Shaping a nanobody against pyridoxamine 5'-phosphate oxidase

A binder for this site on pyridoxamine 5'-phosphate oxidase from Aquificota must cover greasy and polar groups together. Two helical stretches mix leucines with charged residues, and the adjoining loops add valine, proline and methionine. Burying nonpolar surface is generally favorable, but a polar group stripped of water needs a new partner.

Every structure and outcome here is computed, and none comes from measurement.

Target sequence: MLPKELFDLMRELSIFPAVLATVDAGGDMHQTFITWLYPIEQNLIRMALSSNSKSAQNMIQTQKASLFFFAPNTAIACYGSVRLVKERIESVKFPVNVFEMEVQKVENCLFPGGTVLGVVPFMHTGNLQKAAELDSLVLEALKG

Starting nanobody: EVQLVESGGGLVQAGGSLRLSCVASGITSRYYQMAWYRQPPGNERDWVATIVFDVTLYADSVKGRFTVSRDNAKNTLYLQMNSLEPEDTATYYCWDYKRIIWGQGTLVTVSS

The predicted pose of the binder on its target:
């Protein structure tokens, strides 16, 4: 299960920078940066990404994923099975899949003698109003 | 209802300094992204500076001259503006990412 402090922080921030790792049917690894994440429960995480992305295609094929999180005093990997729960978010103008990961294993990756000072700082660089509105629409879809 | 109110604008000569404040009518957190933008007369709104956690970022045109900071106890975002130039003349707005709101703006005029 997700640590409670991380779970609470992810729900407070609305979007949360993380690394998503997936694998295709041939065993080839893929990693990407994502922000559209919301933990429904400490063992249940929803995520959204473009339906055309390699990560979405991999998760449809192999139903496996890992999420890596940085937060204050935290570096953890979550592993689990994923399922597609929405093919599209109706309020979003381009095709976005919603996946749900059931967390099966949590690994503490923080080593003795070091710590993480915070979450990865993230900002939008384009139309800020449109970006914030899109994030809000996606977040609502993840909660429902 | 959450509102942002900017203050501290005014007329200043080139080379001078001003400190802008943006007071939020709600609870703020060091986790929330807040930013300053400016709109020069007859132009579009341009990004100036962003603060999220303890990280600050600046537009190239203001690096080394402007400093963004915040006081979460006072729900206040600041913009310290030094070595002001006539090109800095604009209405300055603060922006709250999570609440998706803008302040009403405060006018800064830099005379040559």
């Amino acid at each position: 299960m997700l640590p409670k402090e991380l779970f609470d922080l992810m729900r407070e921030l609305s979007i949360f920078p993380a690394v998503l790792a997936t694998v295709d049917a041939g065993g080839d690894m893929h990693q990407t940066f994502i922000t559209w994440l919301y933990p429904i429960e400490q063992n249940l995480i929803r995520m959204a990404l473009s339906s055309n992305s390699k990560s979405a295609q991999n998760m449809i094929q192999t139903q496996k994923a890992s999420l890596f999180f940085f937060a204050p005093n935290t570096a953890i990997a979550c592993y689990g099975s994923v399922r597609l729960v929405k093919e599209r978010i109706e309020s979003v103008k381009f095709p976005v899949n919603v996946f749900e990961m059931e967390v099966q294993k949590v690994e503490n990756c923080l080593f003795p003698g070091g710590t993480v000072l915070g979450v990865v700082p993230f900002m939008h660089t384009g139309n800020l109003q449109k970006a914030a509105e899109l994030d809000s629409l996606v977040l609502e879809a993840l909660k429902g | 209802e959450v509102q942002l109110v900017e203050s501290g604008g005014g007329l200043v000569q080139a080379g001078g300094s001003l400190r802008l404040s943006c007071v939020a009518s709600g609870i703020t957190s060091r986790y929330y992204q807040m930013a300053w933008y400016r709109q020069p007369p007859g132009n579009e709104r341009d990004w100036v500076a962003t603060i999220v956690f303890d990280v600050t970022l600046y537009a190239d045109s203001v690096k080394g001259r402007f400093t963004v900071s915040r006081d979460n106890a006072k729900n206040t975002l600041y913009l310290q503006m030094n070595s002001l130039e006539p090109e800095d003349t604009a209405t300055y707005y603060c922006w709250d990412y999570k609440r998706i709101i803008w302040g009403q703006g405060t006018l800064v005029t830099v005379s040559s």

Numbering runs sequentially along each chain, without an antibody scheme, and residues are the binder's unless marked as the target's. Each trial edits the template, meaning the best design so far.

1. Y31→M + Y97→S. Y31 in CDR1 rests against target L9 and L13, while Y97 in CDR3 contacts target H124 and A132 and hydrogen-bonds to target D135. For this pair, the model expects binding to fall, so the template stays. The variant has no reliable placement. Losing aromatic surface and a hydrogen bond may explain the fall, but the two edits cannot be separated.

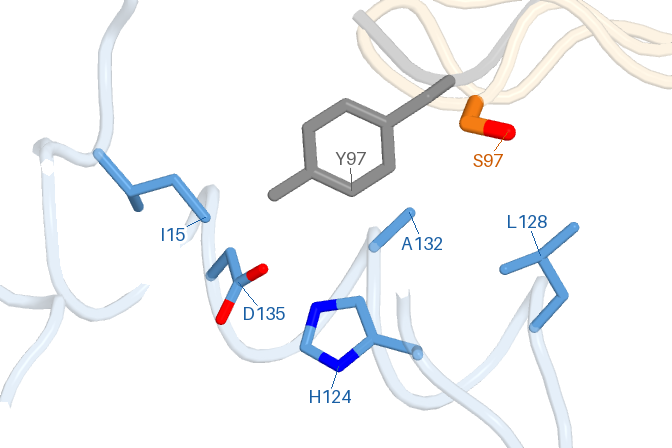
Y97→S overlaid on the template's pose, with the old side chain gray, the new one orange, and target residues including H124, A132 and D135 blue. Throughout, dashed lines are the polar contacts of just the one model drawn; a bond that most other predictions lack is treated as absent in the text.

2. S29→K + Y31→S + V55→G + K98→L. In CDR1, S29 grazes target E12 and Y31 covers target L9 and L13. V55 in CDR2 meets target P121, and K98 in CDR3 hydrogen-bonds to the target E12 backbone. The predicted annotation for this set is affinity-reducing, and it is dropped. The new contacts are uncertain, though shrinking residues 31 and 55 and removing the lysine's donor could each contribute.

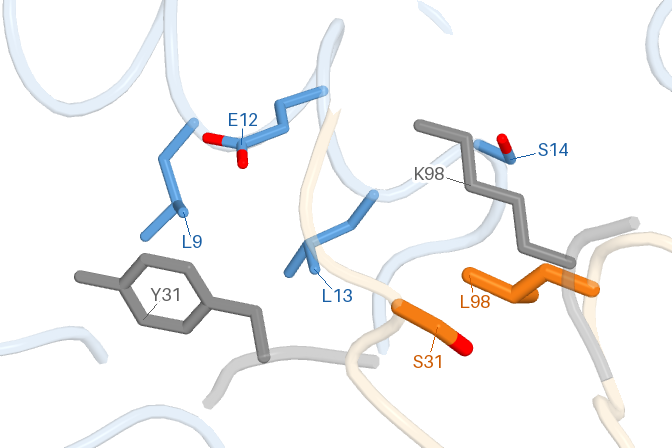
K98→L + Y31→S overlaid on the template's pose, with target L9, E12, L13 and S14.

3. F53→K. The phenyl ring in CDR2 lies against target V119. In short, the prediction is worse binding, and F53 stays. No dependable pose emerges, but a charged amine is probably a poor partner for this nonpolar loop surface.

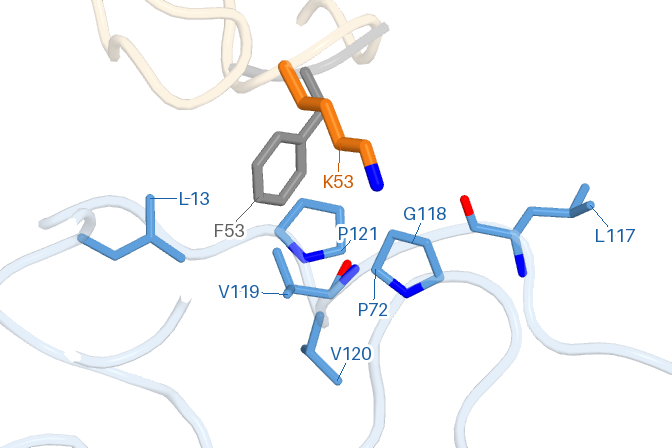
F53→K overlaid on the template's pose, near target L13, V119 and P121.

4. Y97→L. The tyrosine touches target H124 and A132 and hydrogen-bonds to target D135. What this edit does, in essence, is reduce predicted binding, so it is discarded. The leucine cannot be placed reliably. It offers neither a ring nor a hydroxyl, which suggests that hydrophobicity alone is insufficient here.

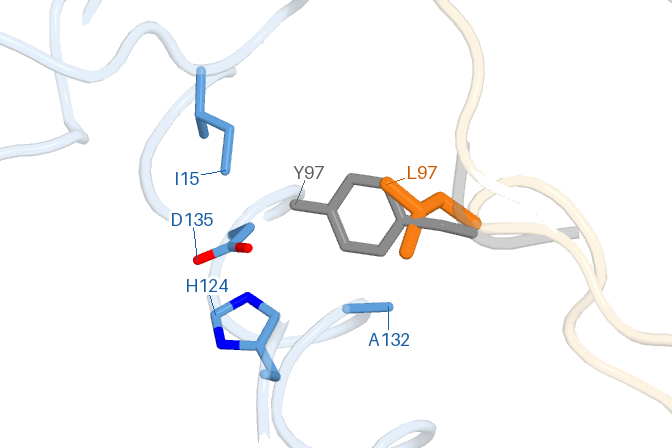
Y97→L overlaid on the template's pose, beside target I15, H124, A132 and D135.

5. Y32→M. This CDR1 tyrosine only brushes target E12. The model expects binding to hold, and the template is unchanged. M32 finds no steady partner, while framework W47 gains target L128 and Q33 loses target M123. The ring apparently contributes little.

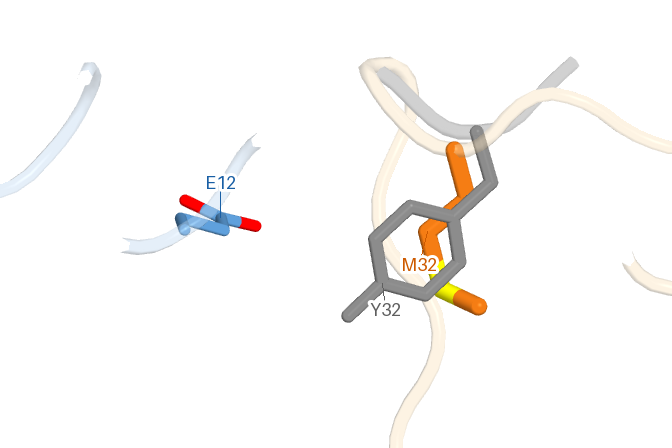
Y32→M beside target E12.

6. S29→A + Y31→N + Y97→D + I100→V. S29 skims target E12, Y31 covers target L9 and L13, Y97 bonds to target D135, and I100 in CDR3 leans on target A132 and E133. The computed annotation is affinity-reducing, so none is kept. The pose is unresolved. Aspartate near target D135 could cause repulsion, although the other edits may share the cost.

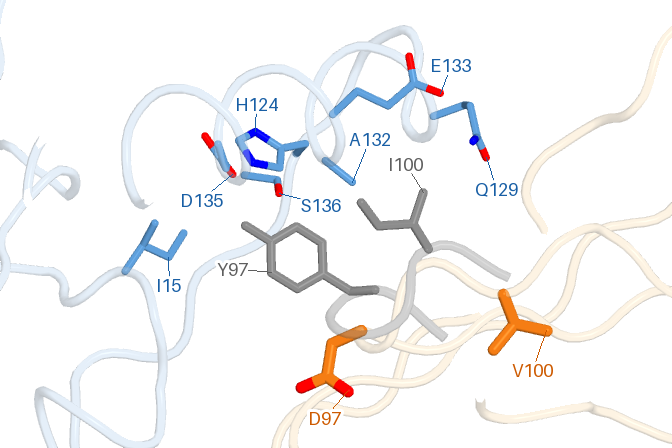
Y97→D + I100→V overlaid on the template's pose, with target H124, A132, E133 and D135.

7. L57→R. This CDR2 leucine sits against target M123. The short version is likely better binding in the model, and R57 enters the template. Arginine keeps the methionine contact, presumably through its aliphatic stem. Elsewhere, Y31 gains target V119, W95 hydrogen-bonds to target Q129, and W47 leaves target M123. No new salt bridge appears, so the benefit may come from the interface settling differently.

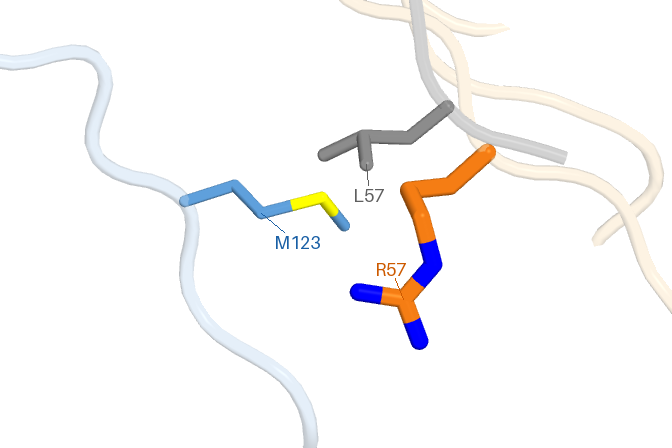
L57→R beside target M123.

8. Q33→Y + W95→K + K98→S + I100→H. Q33 in CDR1 lightly touches target F122, M123 and L128. In CDR3, W95 covers target L128 and A132 and bonds to target Q129, K98 bonds to the target E12 backbone, and I100 meets target A132 and E133. What these edits do is weaken predicted binding, and the template stands. No trustworthy pose results, plausibly because several CDR3 contacts are disturbed together.

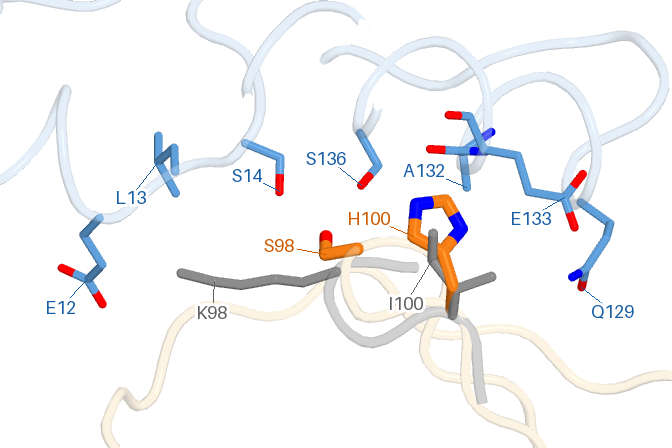
I100→H + K98→S overlaid on the template's pose, near target E12, S14, A132 and E133.

9. Y31→L + Y32→Q. Y31 contacts target L9, L13 and V119, and Y32 now rests on target E12. The model expects binding to rise, and both edits are carried forward. L31 has no steady contact, but Q32 touches target L13 and hydrogen-bonds to the backbone of target S14 and I15. R30 gains contacts with target E12, and V52 with target P121. An amide suits exposed backbone because it both donates and accepts hydrogen bonds, though the gain belongs to the pair.

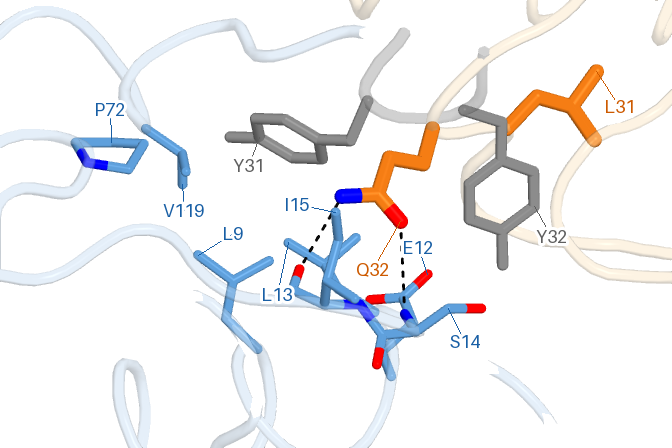
Y31→L + Y32→Q with target L9, E12, L13, S14 and I15.

10. R57→W + Y97→H. R57 touches target M123, while Y97 now spans target S14, I15, H124 and A132 and bonds to target D135. The predicted annotation is strongly affinity-reducing, and the pair is rejected. The geometry is uncertain: histidine may be too short to replace tyrosine, or tryptophan may fit poorly at 57.

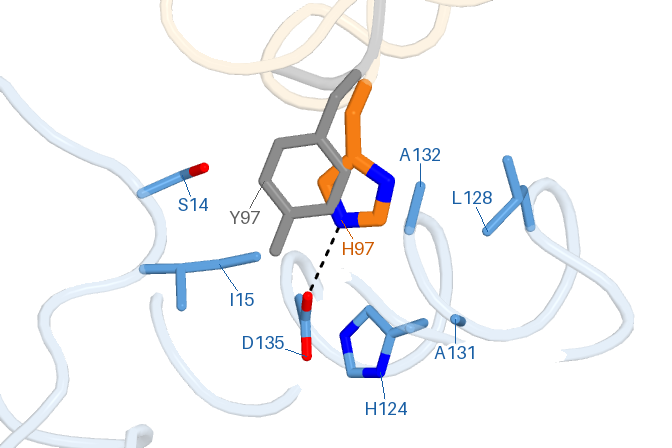
Y97→H among target I15, H124, A132 and D135.

11. S29→R + R30→V + T50→V + Y97→M. S29 grazes target E12, with which its CDR1 neighbor R30 forms a salt bridge. T50 in CDR2 contacts target M123, and Y97 bonds to target D135. In brief, much worse binding is predicted, and the template stays. No pose is reliable, but valine cannot keep the salt bridge and methionine lacks the hydroxyl, either of which could matter.

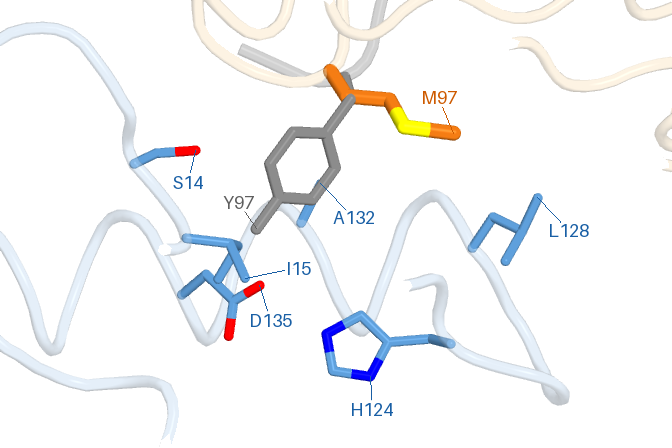
Y97→M among target S14, I15, H124 and D135.

12. S29→F. The serine makes only glancing contact with target E12. What this edit does is boost predicted binding, so F29 joins the template. It has no steady target contact itself. L31 gains target E12, W95 lies against target Q129, and Y97 bonds to the target A132 backbone, while R30 loses contacts with target E12 and Q32 with target L13. The contacts do not clearly explain the gain, which may reflect a reshaped CDR1.

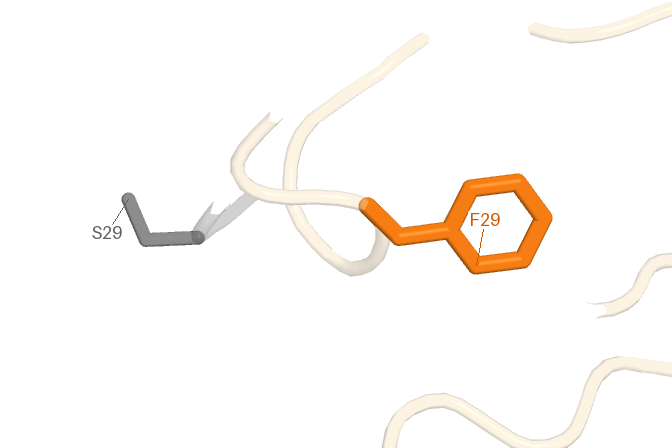
S29→F, with the old binder overlaid on the new pose and no target residue close enough to draw.

13. T28→N + L31→Y + Q33→E + I100→Q. In CDR1, T28 brushes target E12, L31 contacts target L9, E12 and L13, and Q33 skims target I15, F122 and M123. I100 meets target A132 and E133. The model expects binding to fall, and the set is dropped. Yet N28, E33 and Q100 gain hydrogen bonds to target E12, H124 and A132 respectively, and Y31 reaches target V119. Meanwhile V52 and V55 shift from target P121 to target M123, and F53 loses target L13. The added bonds may not repay this disturbance of CDR2.

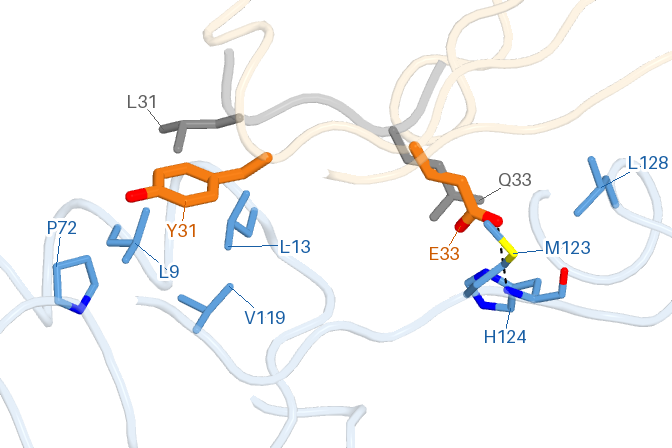
L31→Y + Q33→E with target L9, L13, V119, M123 and H124.

14. T28→D. The threonine scarcely reaches target E12. The computed annotation is affinity-neutral, so T28 remains. D28 makes no lasting contact, consistent with a position at the rim of the interface.

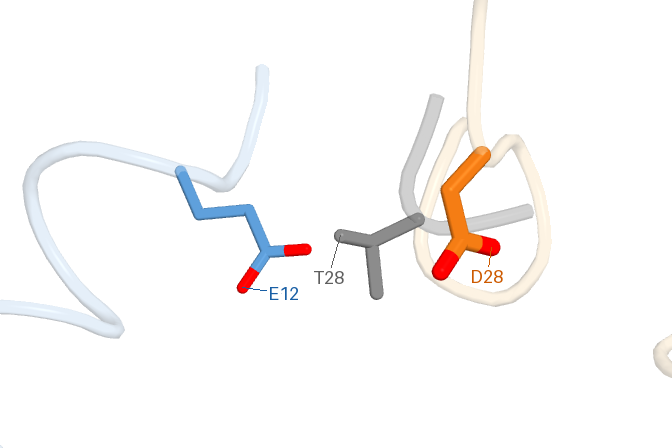
T28→D near target E12.

15. T28→S + F29→I + F53→L + I100→Q. T28 grazes target E12, F29 has no steady partner, F53 covers target L13, V119 and P121, and I100 meets target A132 and E133. The short version is better predicted binding, and the variant becomes the template. S28 and I29 stay peripheral, L53 retains target V119 and P121, and Q100 keeps both helix contacts. New hydrogen bonds join Q32 and the Q33 backbone to target S14, and Y97 to the target A131 backbone. The smaller, still nonpolar L53 may allow closer seating, but no single edit can be credited.

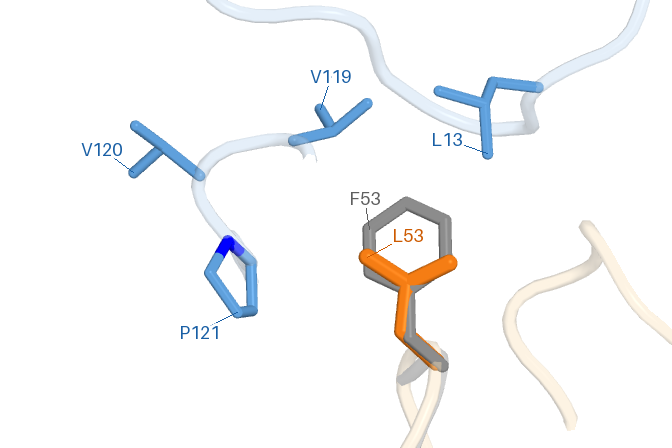
F53→L beside target L13, V119, V120 and P121.

16. Q33→E. Q33 now bonds through its backbone to target S14 and through its side chain to the target F122 backbone. What the edit does is reduce predicted binding, so Q33 is retained. E33 loses both bonds and makes only faint contacts. Framework Y37 gains a bond to target Q129, but L31, Q32 and V52 each lose a contact. A likely cause is that glutamate, despite its similar shape, adds charge and lacks the amide's donor.

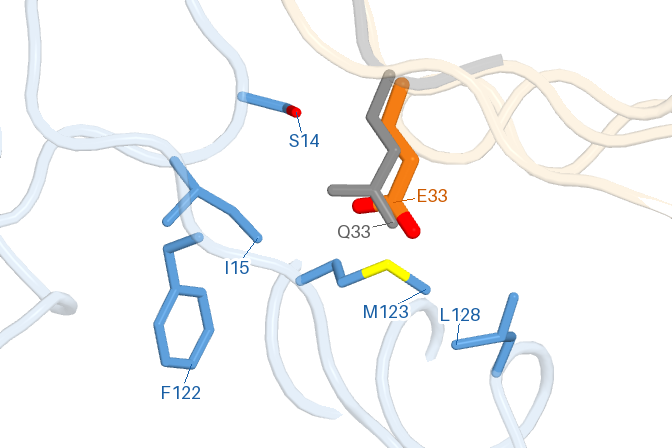
Q33→E with target S14, I15, F122 and M123.

17. L31→M + W95→F + Y97→L + K98→L. L31 contacts target L9, E12 and L13, and W95 covers target L128, Q129 and A132. Y97 hydrogen-bonds to target A131, A132 and D135, and K98 to the backbone of target R11, E12 and L13. The model expects binding to fall sharply, and the template stands. The variant cannot be placed with confidence. Leucine side chains cannot form the bonds made at 97 and 98, which probably explains part of the loss.

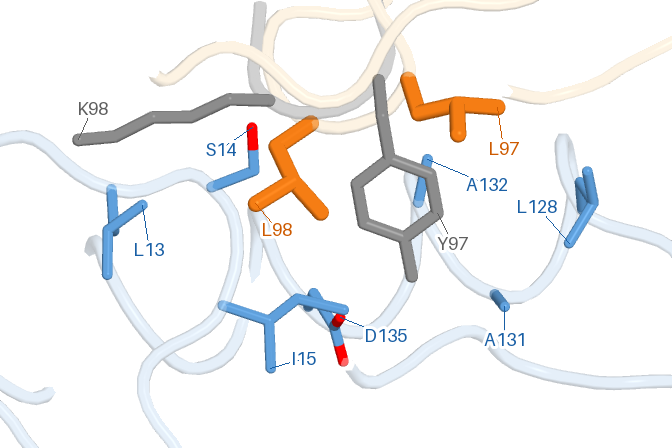
Y97→L + K98→L overlaid on the template's pose, with target L13, S14, A132 and D135.

The best design is that of trial 15, predicted to bind far better than the start and with a confidently modelled interface. Relative to the start, it carries T28→S + S29→I + Y31→L + Y32→Q + F53→L + L57→R + I100→Q.

Final nanobody: EVQLVESGGGLVQAGGSLRLSCVASGISIRLQQMAWYRQPPGNERDWVATIVLDVTRYADSVKGRFTVSRDNAKNTLYLQMNSLEPEDTATYYCWDYKRQIWGQGTLVTVSS

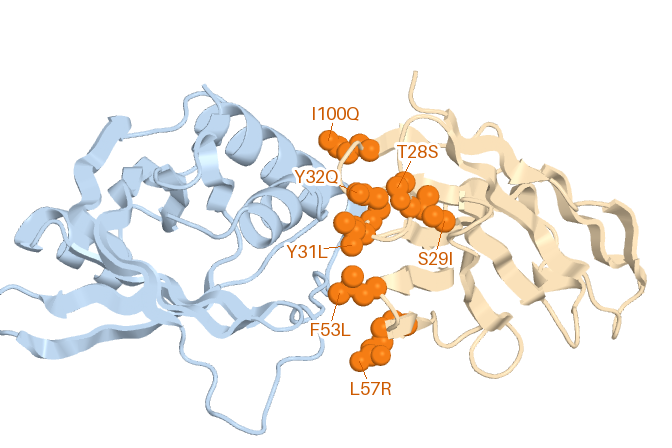
The final complex, with the target pale blue, the binder pale orange, and side chains that differ from the start as orange spheres.

The predictions favor a CDR3 that links both target helices: W95 over target L128 and A132, Y97 bonded to target D135, and K98 donating to the backbone of target R11 to L13. The case for tyrosine at 97 is strongest, since every variant lacking it fares worse, although only leucine is tested alone. W95 and K98 change only in combinations. Isoleucine or glutamine at 100 maintains contact with target A132 and E133.

In CDR1, the favored arrangement is leucine at 31 against target L9 and L13, with neutral amides at 32 and 33 for hydrogen bonding. Position 29 seems to benefit indirectly from a hydrophobic residue. In CDR2, the predictions favor nonpolar side chains at 52, 53 and 55 over target V119 and P121, and arginine at 57 beside target M123. They disfavor lysine at 53, glutamate at 33 and, more tentatively, extra hydrogen bonds gained at the expense of existing nonpolar contacts.